# Refining a minibinder against a Cryptobacterium curtum protein

The target is a predicted nucleic-acid-binding protein from Cryptobacterium curtum, implicated in transcription termination.

Target sequence: MMNAAATTRRSHEPPLRTRRCMTCSSKREKADLFRVVRHADGTVAFDPTGRAPGRGAYVCSPACLEEACRKGLMGRALKTRVDNRAAQQIVADMLREHERRAGID

Starting binder: NKLQRIVRDYLRFFKFLNSLFPVSKELPELLGILRRIARKELRRAGASPKEEKRNMKIMARKGKKEYKKAEKKQKKEEKKKKKKKHN

Here is the predicted structure of the unmutated complex.
Amino acid sequence: MMNAAATTRRSHEPPLRTRRCMTCSSKREKADLFRVVRHADGTVAFDPTGRAPGRGAYVCSPACLEEACRKGLMGRALKTRVDNRAAQQIVADMLREHERRAGID
Amino acid sequence: NKLQRIVRDYLRFFKFLNSLFPVSKELPELLGILRRIARKELRRAGASPKEEKRNMKIMARKGKKEYKKAEKKQKKEEKKKKKKKHN
Repeated sequence: MMNAAATTRRSHEPPLRTRRCMTCSSKREKADLFRVVRHADGTVAFDPTGRAPGRGAYVCSPACLEEACRKGLMGRALKTRVDNRAAQQIVADMLREHERRAGID
Repeated sequence: NKLQRIVRDYLRFFKFLNSLFPVSKELPELLGILRRIARKELRRAGASPKEEKRNMKIMARKGKKEYKKAEKKQKKEEKKKKKKKHN
């Protein structure tokens, strides 16, 4: 029953609804990824809705977020510096959102 | 194997959180979230109840060791700062 609804939508979706994880390059539906955004004012933050305006970059999992932080991949993808304060807030917000999504199962 | 990968990834992230949030009020909450995520990942990967319990115990033991190491490091740093101020 759940699969039938998802299958129906798939035939009309544009190819741009998938994104690649900035760390492992896995291609996934945007809904299955976690977005970090650089806003127009230059601030970098976690985007829980995926709809915030600005340049975005995506990760698929906490493991990929850790590697992105360690290798500076967020700064590269967003073309801006991501300082330690921003990294702290992004990591905390991403973990909270990940748990919120997992609680729905 | 995929259960070992889940445990390895958890411990790597655990260590990372301790480094990123040293002696932070938020750290216990975030470590709790990480542990719960890892438990669900073990279940989705097909871990039996016995395998889940074993791997959760491994993560708890090694995580406690990492937390104590980070706590000792922070206490050393605070003592050095106090000594510097009084000299």

All structures here are modeled, and the effects on binding are computed estimates that no experiment has tested.

## The first helix and the loop

Problem: What happens on changing the binder's phenylalanine 16 to tyrosine and leucine 17 to histidine?

Solution: The variant is a far poorer predicted binder, so the start remains the running best. Position 16 trades target Val91 for Arg70, while position 17 leaves target Leu95 for Val91. Polar groups may suit this hydrophobic patch badly, though neither swap is isolated.

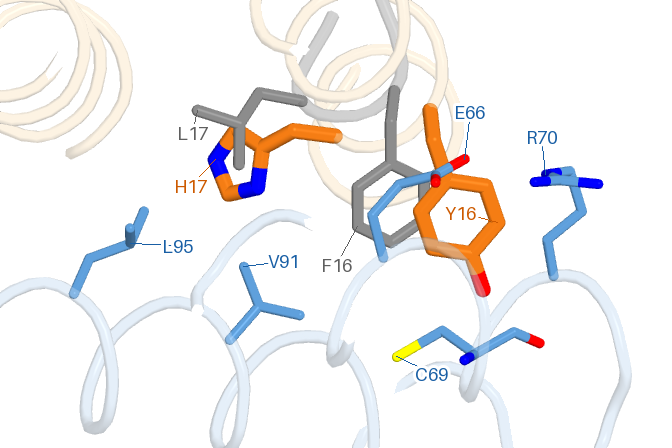
Phenylalanine 16 to tyrosine and leucine 17 to histidine, with old side chains gray, new ones orange and target residues, including Arg70, Val91 and Leu95, blue. Each close-up shows one of several predicted models, with close polar atoms joined by dashes; the discussion ignores those that don't recur across predictions.

Problem: How does phenylalanine 16 to histidine fare?

Solution: Predicted binding is about unchanged, and the swap is dropped, since only improvements carry forward. Histidine loses target Val91 but reaches Arg70 and hydrogen-bonds to Glu66, which may compensate.

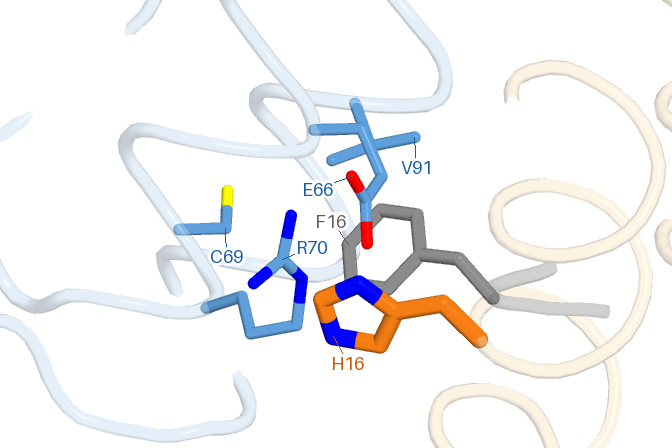
Phenylalanine 16 to histidine, with target Glu66, Cys69, Arg70 and Val91.

Problem: What about phenylalanine 21 to tryptophan in the loop, with isoleucine 33 to leucine in the second helix?

Solution: Together they make a far poorer predicted binder. Trp21 adds target Val91 and Ala92 to its Gln88 contact, and Leu33 keeps isoleucine's partners. Target Leu95 exchanges binder Leu30 for Ile37, suggesting a packing shift that either swap could cause.

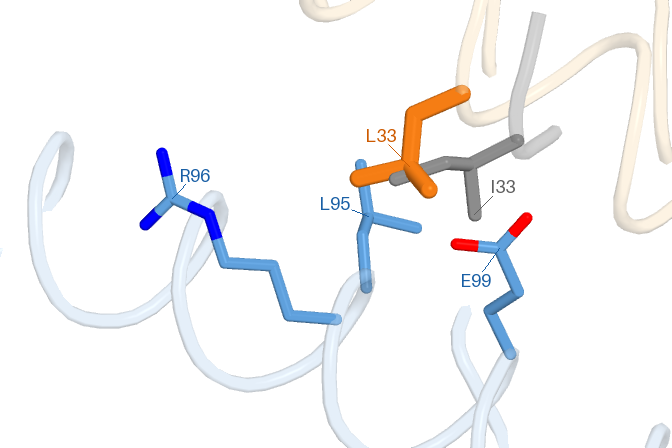
Isoleucine 33 to leucine, with target Leu95, Arg96 and Glu99.

Problem: What does phenylalanine 21 to leucine do alone?

Solution: A poorer predicted binder results. Leucine still meets target Gln88, though perhaps less snugly than the flat ring. Farther away, binder Lys40 loses its hydrogen bond to the backbone of target Ala102.

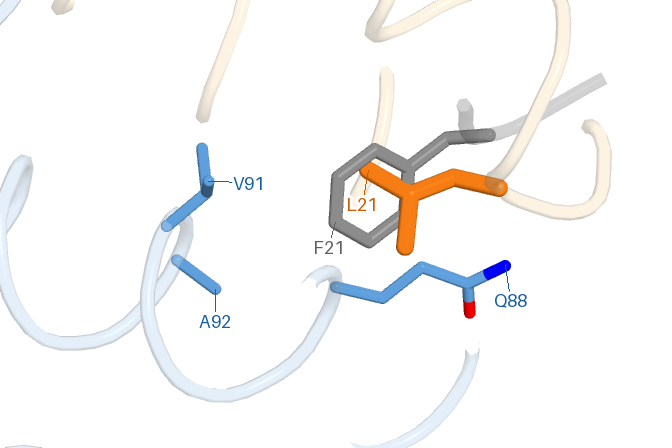
Phenylalanine 21 to leucine, with target Gln88, Val91 and Ala92.

## Around the interface's edges

Problem: What follows from asparagine 18 to leucine in the first helix and leucine 31 to arginine in the second?

Solution: This is a better predicted binder and becomes the running best. Neither position steadily touches the target before or after, but binder Phe13 gains target Val91, and binder Ile37 gains target Glu99. The benefit seems indirect and cannot be assigned to either swap.

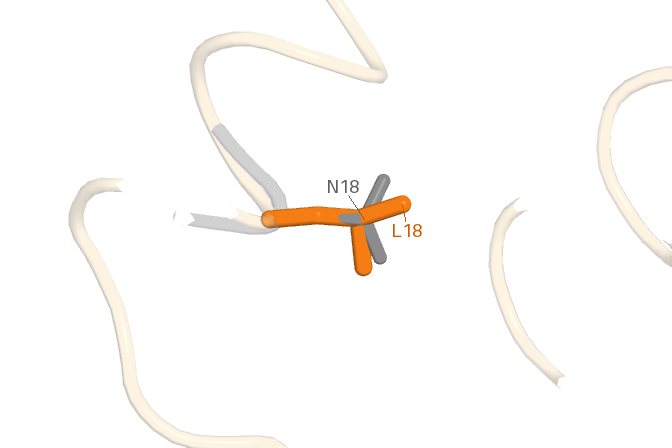
Asparagine 18 to leucine, with no target residue near enough to draw.

Problem: Does aspartate 9 to glutamate, in the first helix, matter?

Solution: The prediction stays level. Asp9 lies against target Ala63 in the starting design but has no lasting contact in the running best, and the longer glutamate finds none.

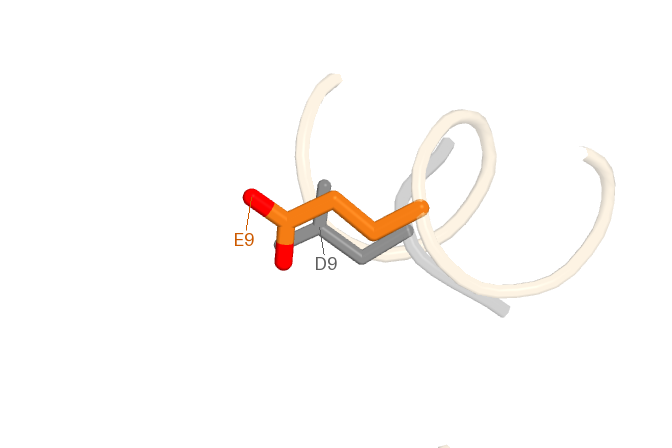
Aspartate 9 to glutamate, with no target residue close enough to show.

Problem: How does isoleucine 37 to histidine, in the second helix, turn out?

Solution: It gives a better predicted binder and joins Leu18 and Arg31 in the running best. Isoleucine rests against target His98 and Glu99, whereas histidine only grazes His98, and binder Phe13 loses target Val91. These contacts do not explain the gain.

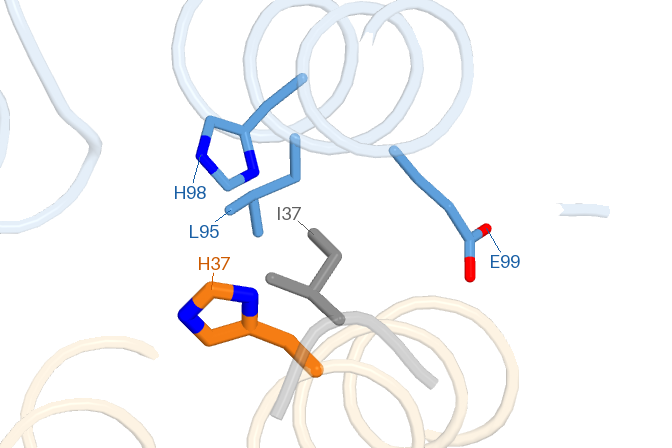
Isoleucine 37 to histidine, with target Leu95, His98 and Glu99.

## Along the target's last helix and tail

Problem: What comes of isoleucine 33 to phenylalanine with arginine 36 to glutamine?

Solution: The pair yields a poorer predicted binder. Phe33 keeps target Leu95, Arg96 and Glu99, but neutral Gln36 gives up the salt bridge to target Glu99, and binder Leu34 loses target Leu95. Added bulk, lost charge or both could be responsible.

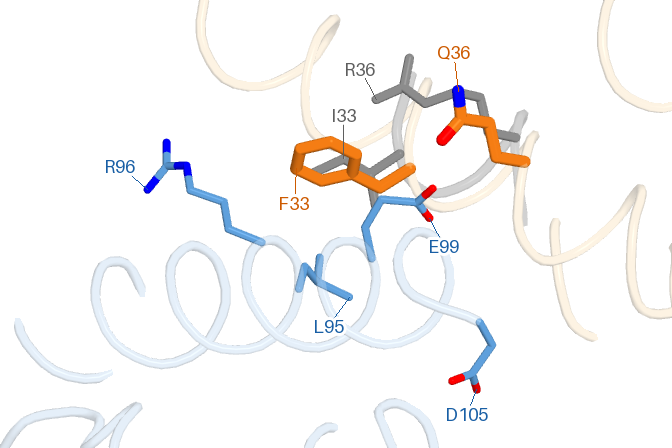
Isoleucine 33 to phenylalanine and arginine 36 to glutamine, with target Leu95, Arg96 and Glu99.

Problem: What about leucine 20 to tyrosine with phenylalanine 21 to leucine, where the first helix ends?

Solution: This variant is a far poorer predicted binder. Tyr20 keeps target Ala87, Gln88 and Val91 and adds Cys69, while Leu21 stays on target Gln88. Leu21 alone costs less in the starting design, so the bulky tyrosine may add to the harm despite its extra contact.

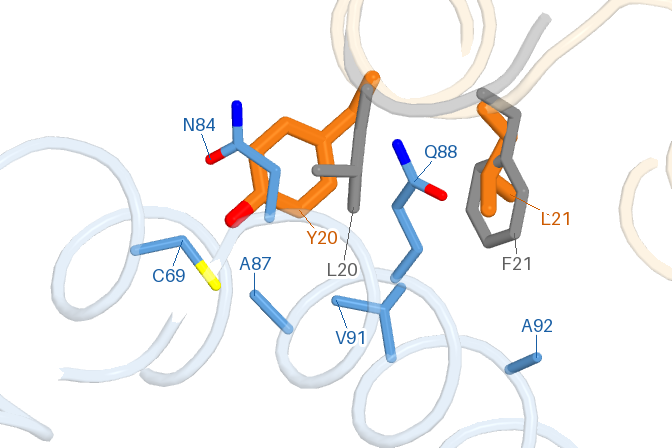
Leucine 20 to tyrosine and phenylalanine 21 to leucine, with target Cys69, Ala87, Gln88 and Val91.

Problem: What does a charge reversal in the second helix, lysine 40 to glutamate, do?

Solution: It makes a comparable predicted binder. Lys40 has no stable partner in the running best. Glu40 and binder His37 both pick up target Ile104, without evident benefit.

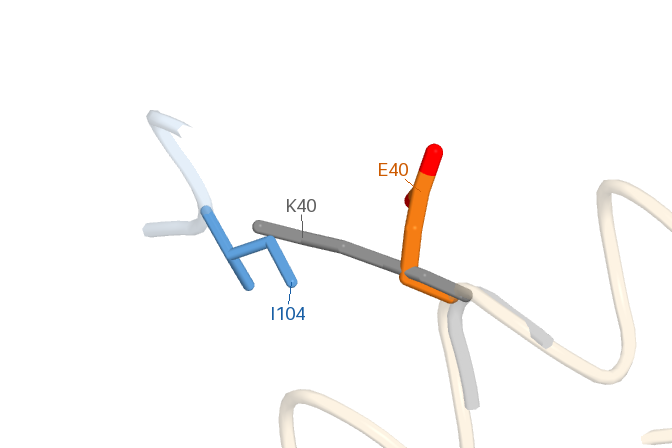
Lysine 40 to glutamate, with target Ile104.

Problem: And leucine 34 to serine, in the same helix?

Solution: Predicted binding holds steady. The small, polar serine only brushes target Leu95, which also loses binder Leu17, while binder Phe21 gains target Val91. Leu34's packing appears dispensable.

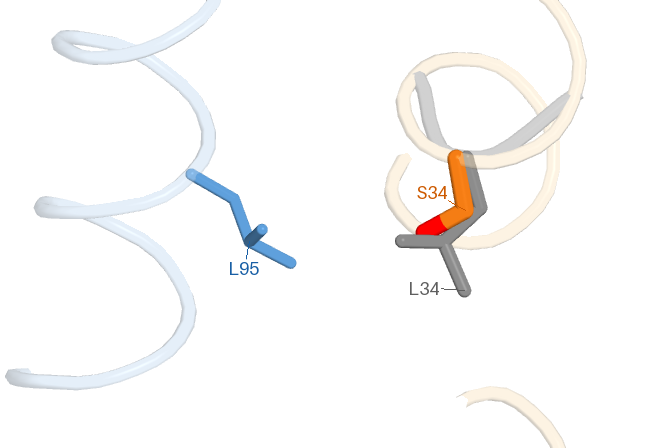
Leucine 34 to serine, with target Leu95.

Problem: How does glutamate 26 to threonine, early in the second helix, fare?

Solution: The variant is neither a better nor a poorer predicted binder. Threonine forfeits a salt bridge to target Arg96, but binder Glu29 supplies another, which may suffice.

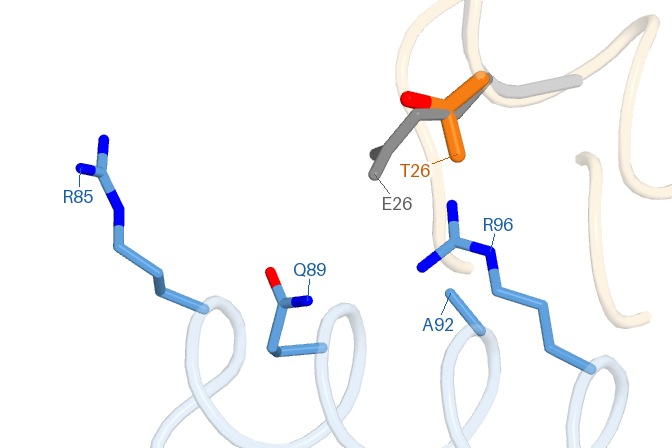
Glutamate 26 to threonine, with target Gln89, Ala92 and Arg96.

Problem: What does leucine 17 to phenylalanine do in the first helix?

Solution: It produces a far poorer predicted binder. Like histidine earlier, phenylalanine contacts target Val91 instead of Leu95. Since this ring is hydrophobic, shape or bulk is a likelier cause than polarity.

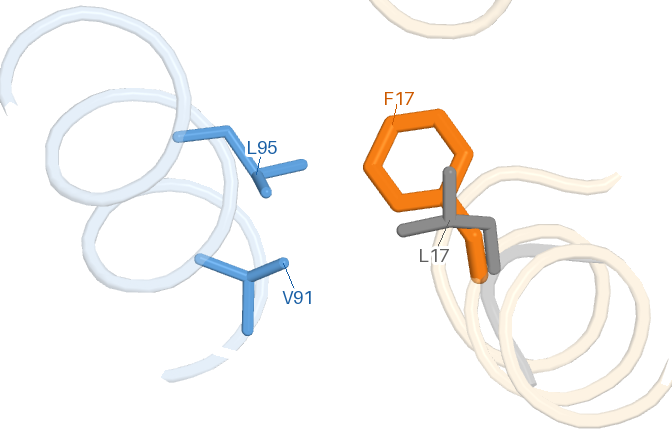
Leucine 17 to phenylalanine, with target Val91 and Leu95.

Problem: What about shortening isoleucine 33 to valine?

Solution: The two are similar predicted binders. Valine loses target Arg96 but retains Leu95 and Glu99, so a smaller branched side chain seems adequate.

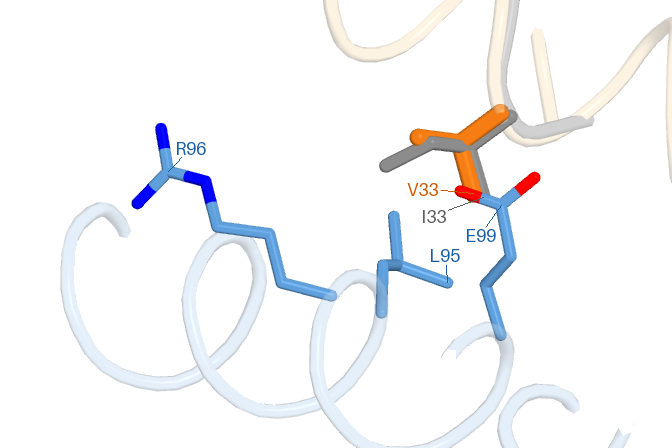
Isoleucine 33 to valine, with target Leu95, Arg96 and Glu99.

Problem: Does glutamate 29 to isoleucine, in the second helix, make a difference?

Solution: Little changes in predicted binding. Nonpolar isoleucine cannot keep the salt bridge to target Arg96 and finds no other partner, but binder Glu26 still pairs with that arginine.

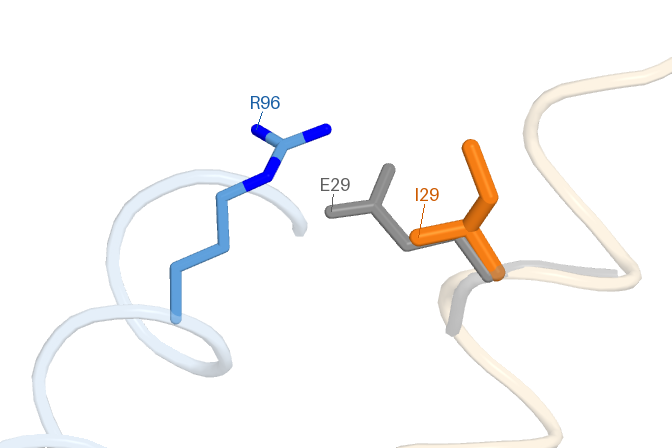
Glutamate 29 to isoleucine, with target Arg96.

Problem: And glutamate 29 to glutamine?

Solution: Again the prediction roughly matches the running best. A hydrogen bond replaces the salt bridge to target Arg96, further suggesting that this charge is optional.

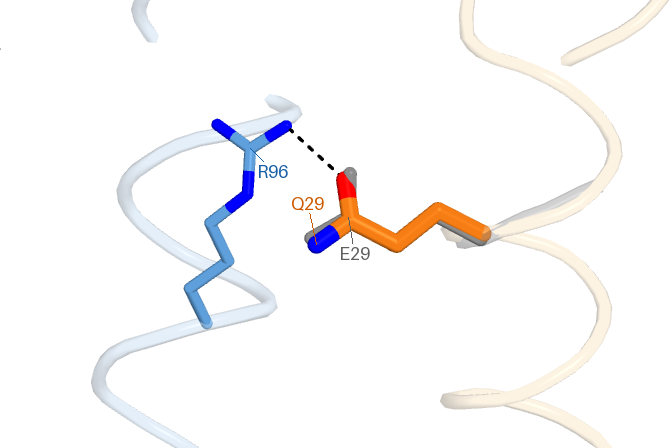
Glutamate 29 to glutamine, with target Arg96.

## Back at the first helix and the loop

Problem: How does leucine 17 to valine turn out?

Solution: It is about as good a predicted binder. Target Leu95 loses both this position and binder Leu30, while binder Phe21 gains target Val91. Position 17 apparently tolerates shrinking better than it tolerates a ring.

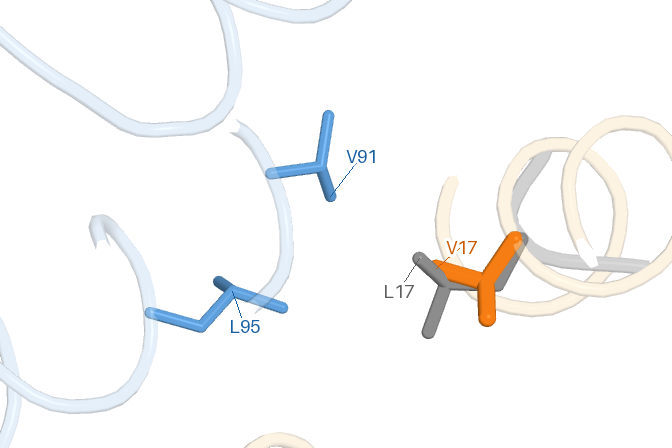
Leucine 17 to valine, with target Val91 and Leu95.

Problem: What follows from phenylalanine 13 to methionine?

Solution: Predicted binding is much the same. Methionine keeps target Pro62 and Glu66 while losing Leu95, so a flexible hydrophobic chain seems able to replace this ring.

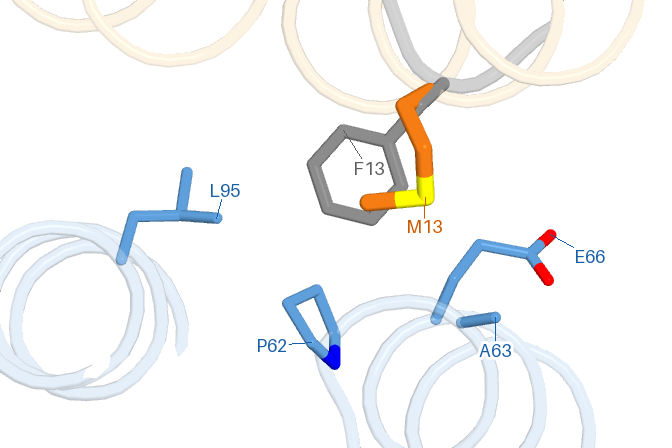
Phenylalanine 13 to methionine, with target Pro62, Glu66 and Leu95.

Problem: What does proline 22 to histidine do in the loop?

Solution: The result is an equivalent predicted binder. Proline only skims target Gln88, and histidine makes no persistent contact. Binder Glu26 loses its salt bridge to target Arg96, again at no apparent cost.

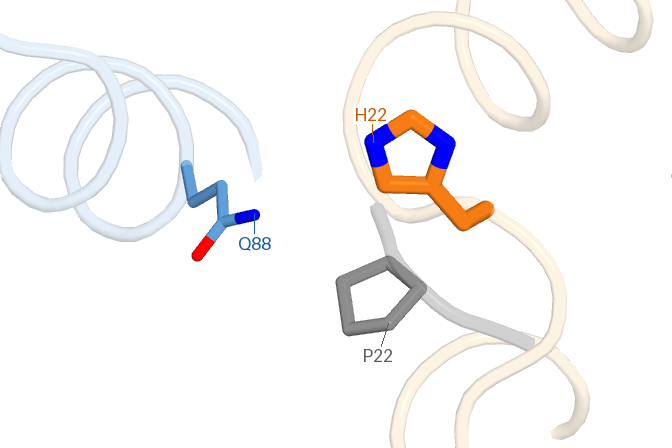
Proline 22 to histidine, with target Gln88.

## The whole interface

The overall best design carries asparagine 18 to leucine, leucine 31 to arginine and isoleucine 37 to histidine. It is a better predicted binder than the start, and its interface is modeled with confidence.

Final binder: NKLQRIVRDYLRFFKFLLSLFPVSKELPELRGILRRHARKELRRAGASPKEEKRNMKIMARKGKKEYKKAEKKQKKEEKKKKKKKHN

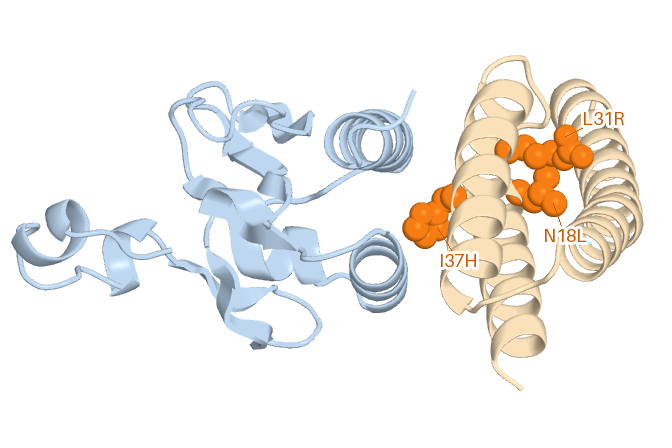
The final complex, with the target pale blue, the binder pale orange and the changed side chains as orange spheres.

The predictions favor a hydrophobic binder face, formed by Phe13, Phe16, Leu17, Leu20, Leu30 and Ile33, over the target patch around Val91 and Leu95. Fit appears to matter more than added contacts. They favor leucine or valine at binder position 17, phenylalanine at 21 against target Gln88, and probably leucine at 20. Methionine at 13, histidine at 16, valine at 33 and serine at 34 are each tolerated.

Around this face, binder Glu26 and Glu29 pair with target Arg96, and either can be replaced singly. Binder Arg36 pairs with target Glu99 and may be worth keeping. The predictions also favor His37, and Leu18 together with Arg31, though these hardly touch the target.

The clearest things to avoid are phenylalanine at 17 and leucine at 21. Tyrosine at 16 or 20, histidine at 17, tryptophan at 21, leucine or phenylalanine at 33 and glutamine at 36 are suspect, but each appears only in a paired swap.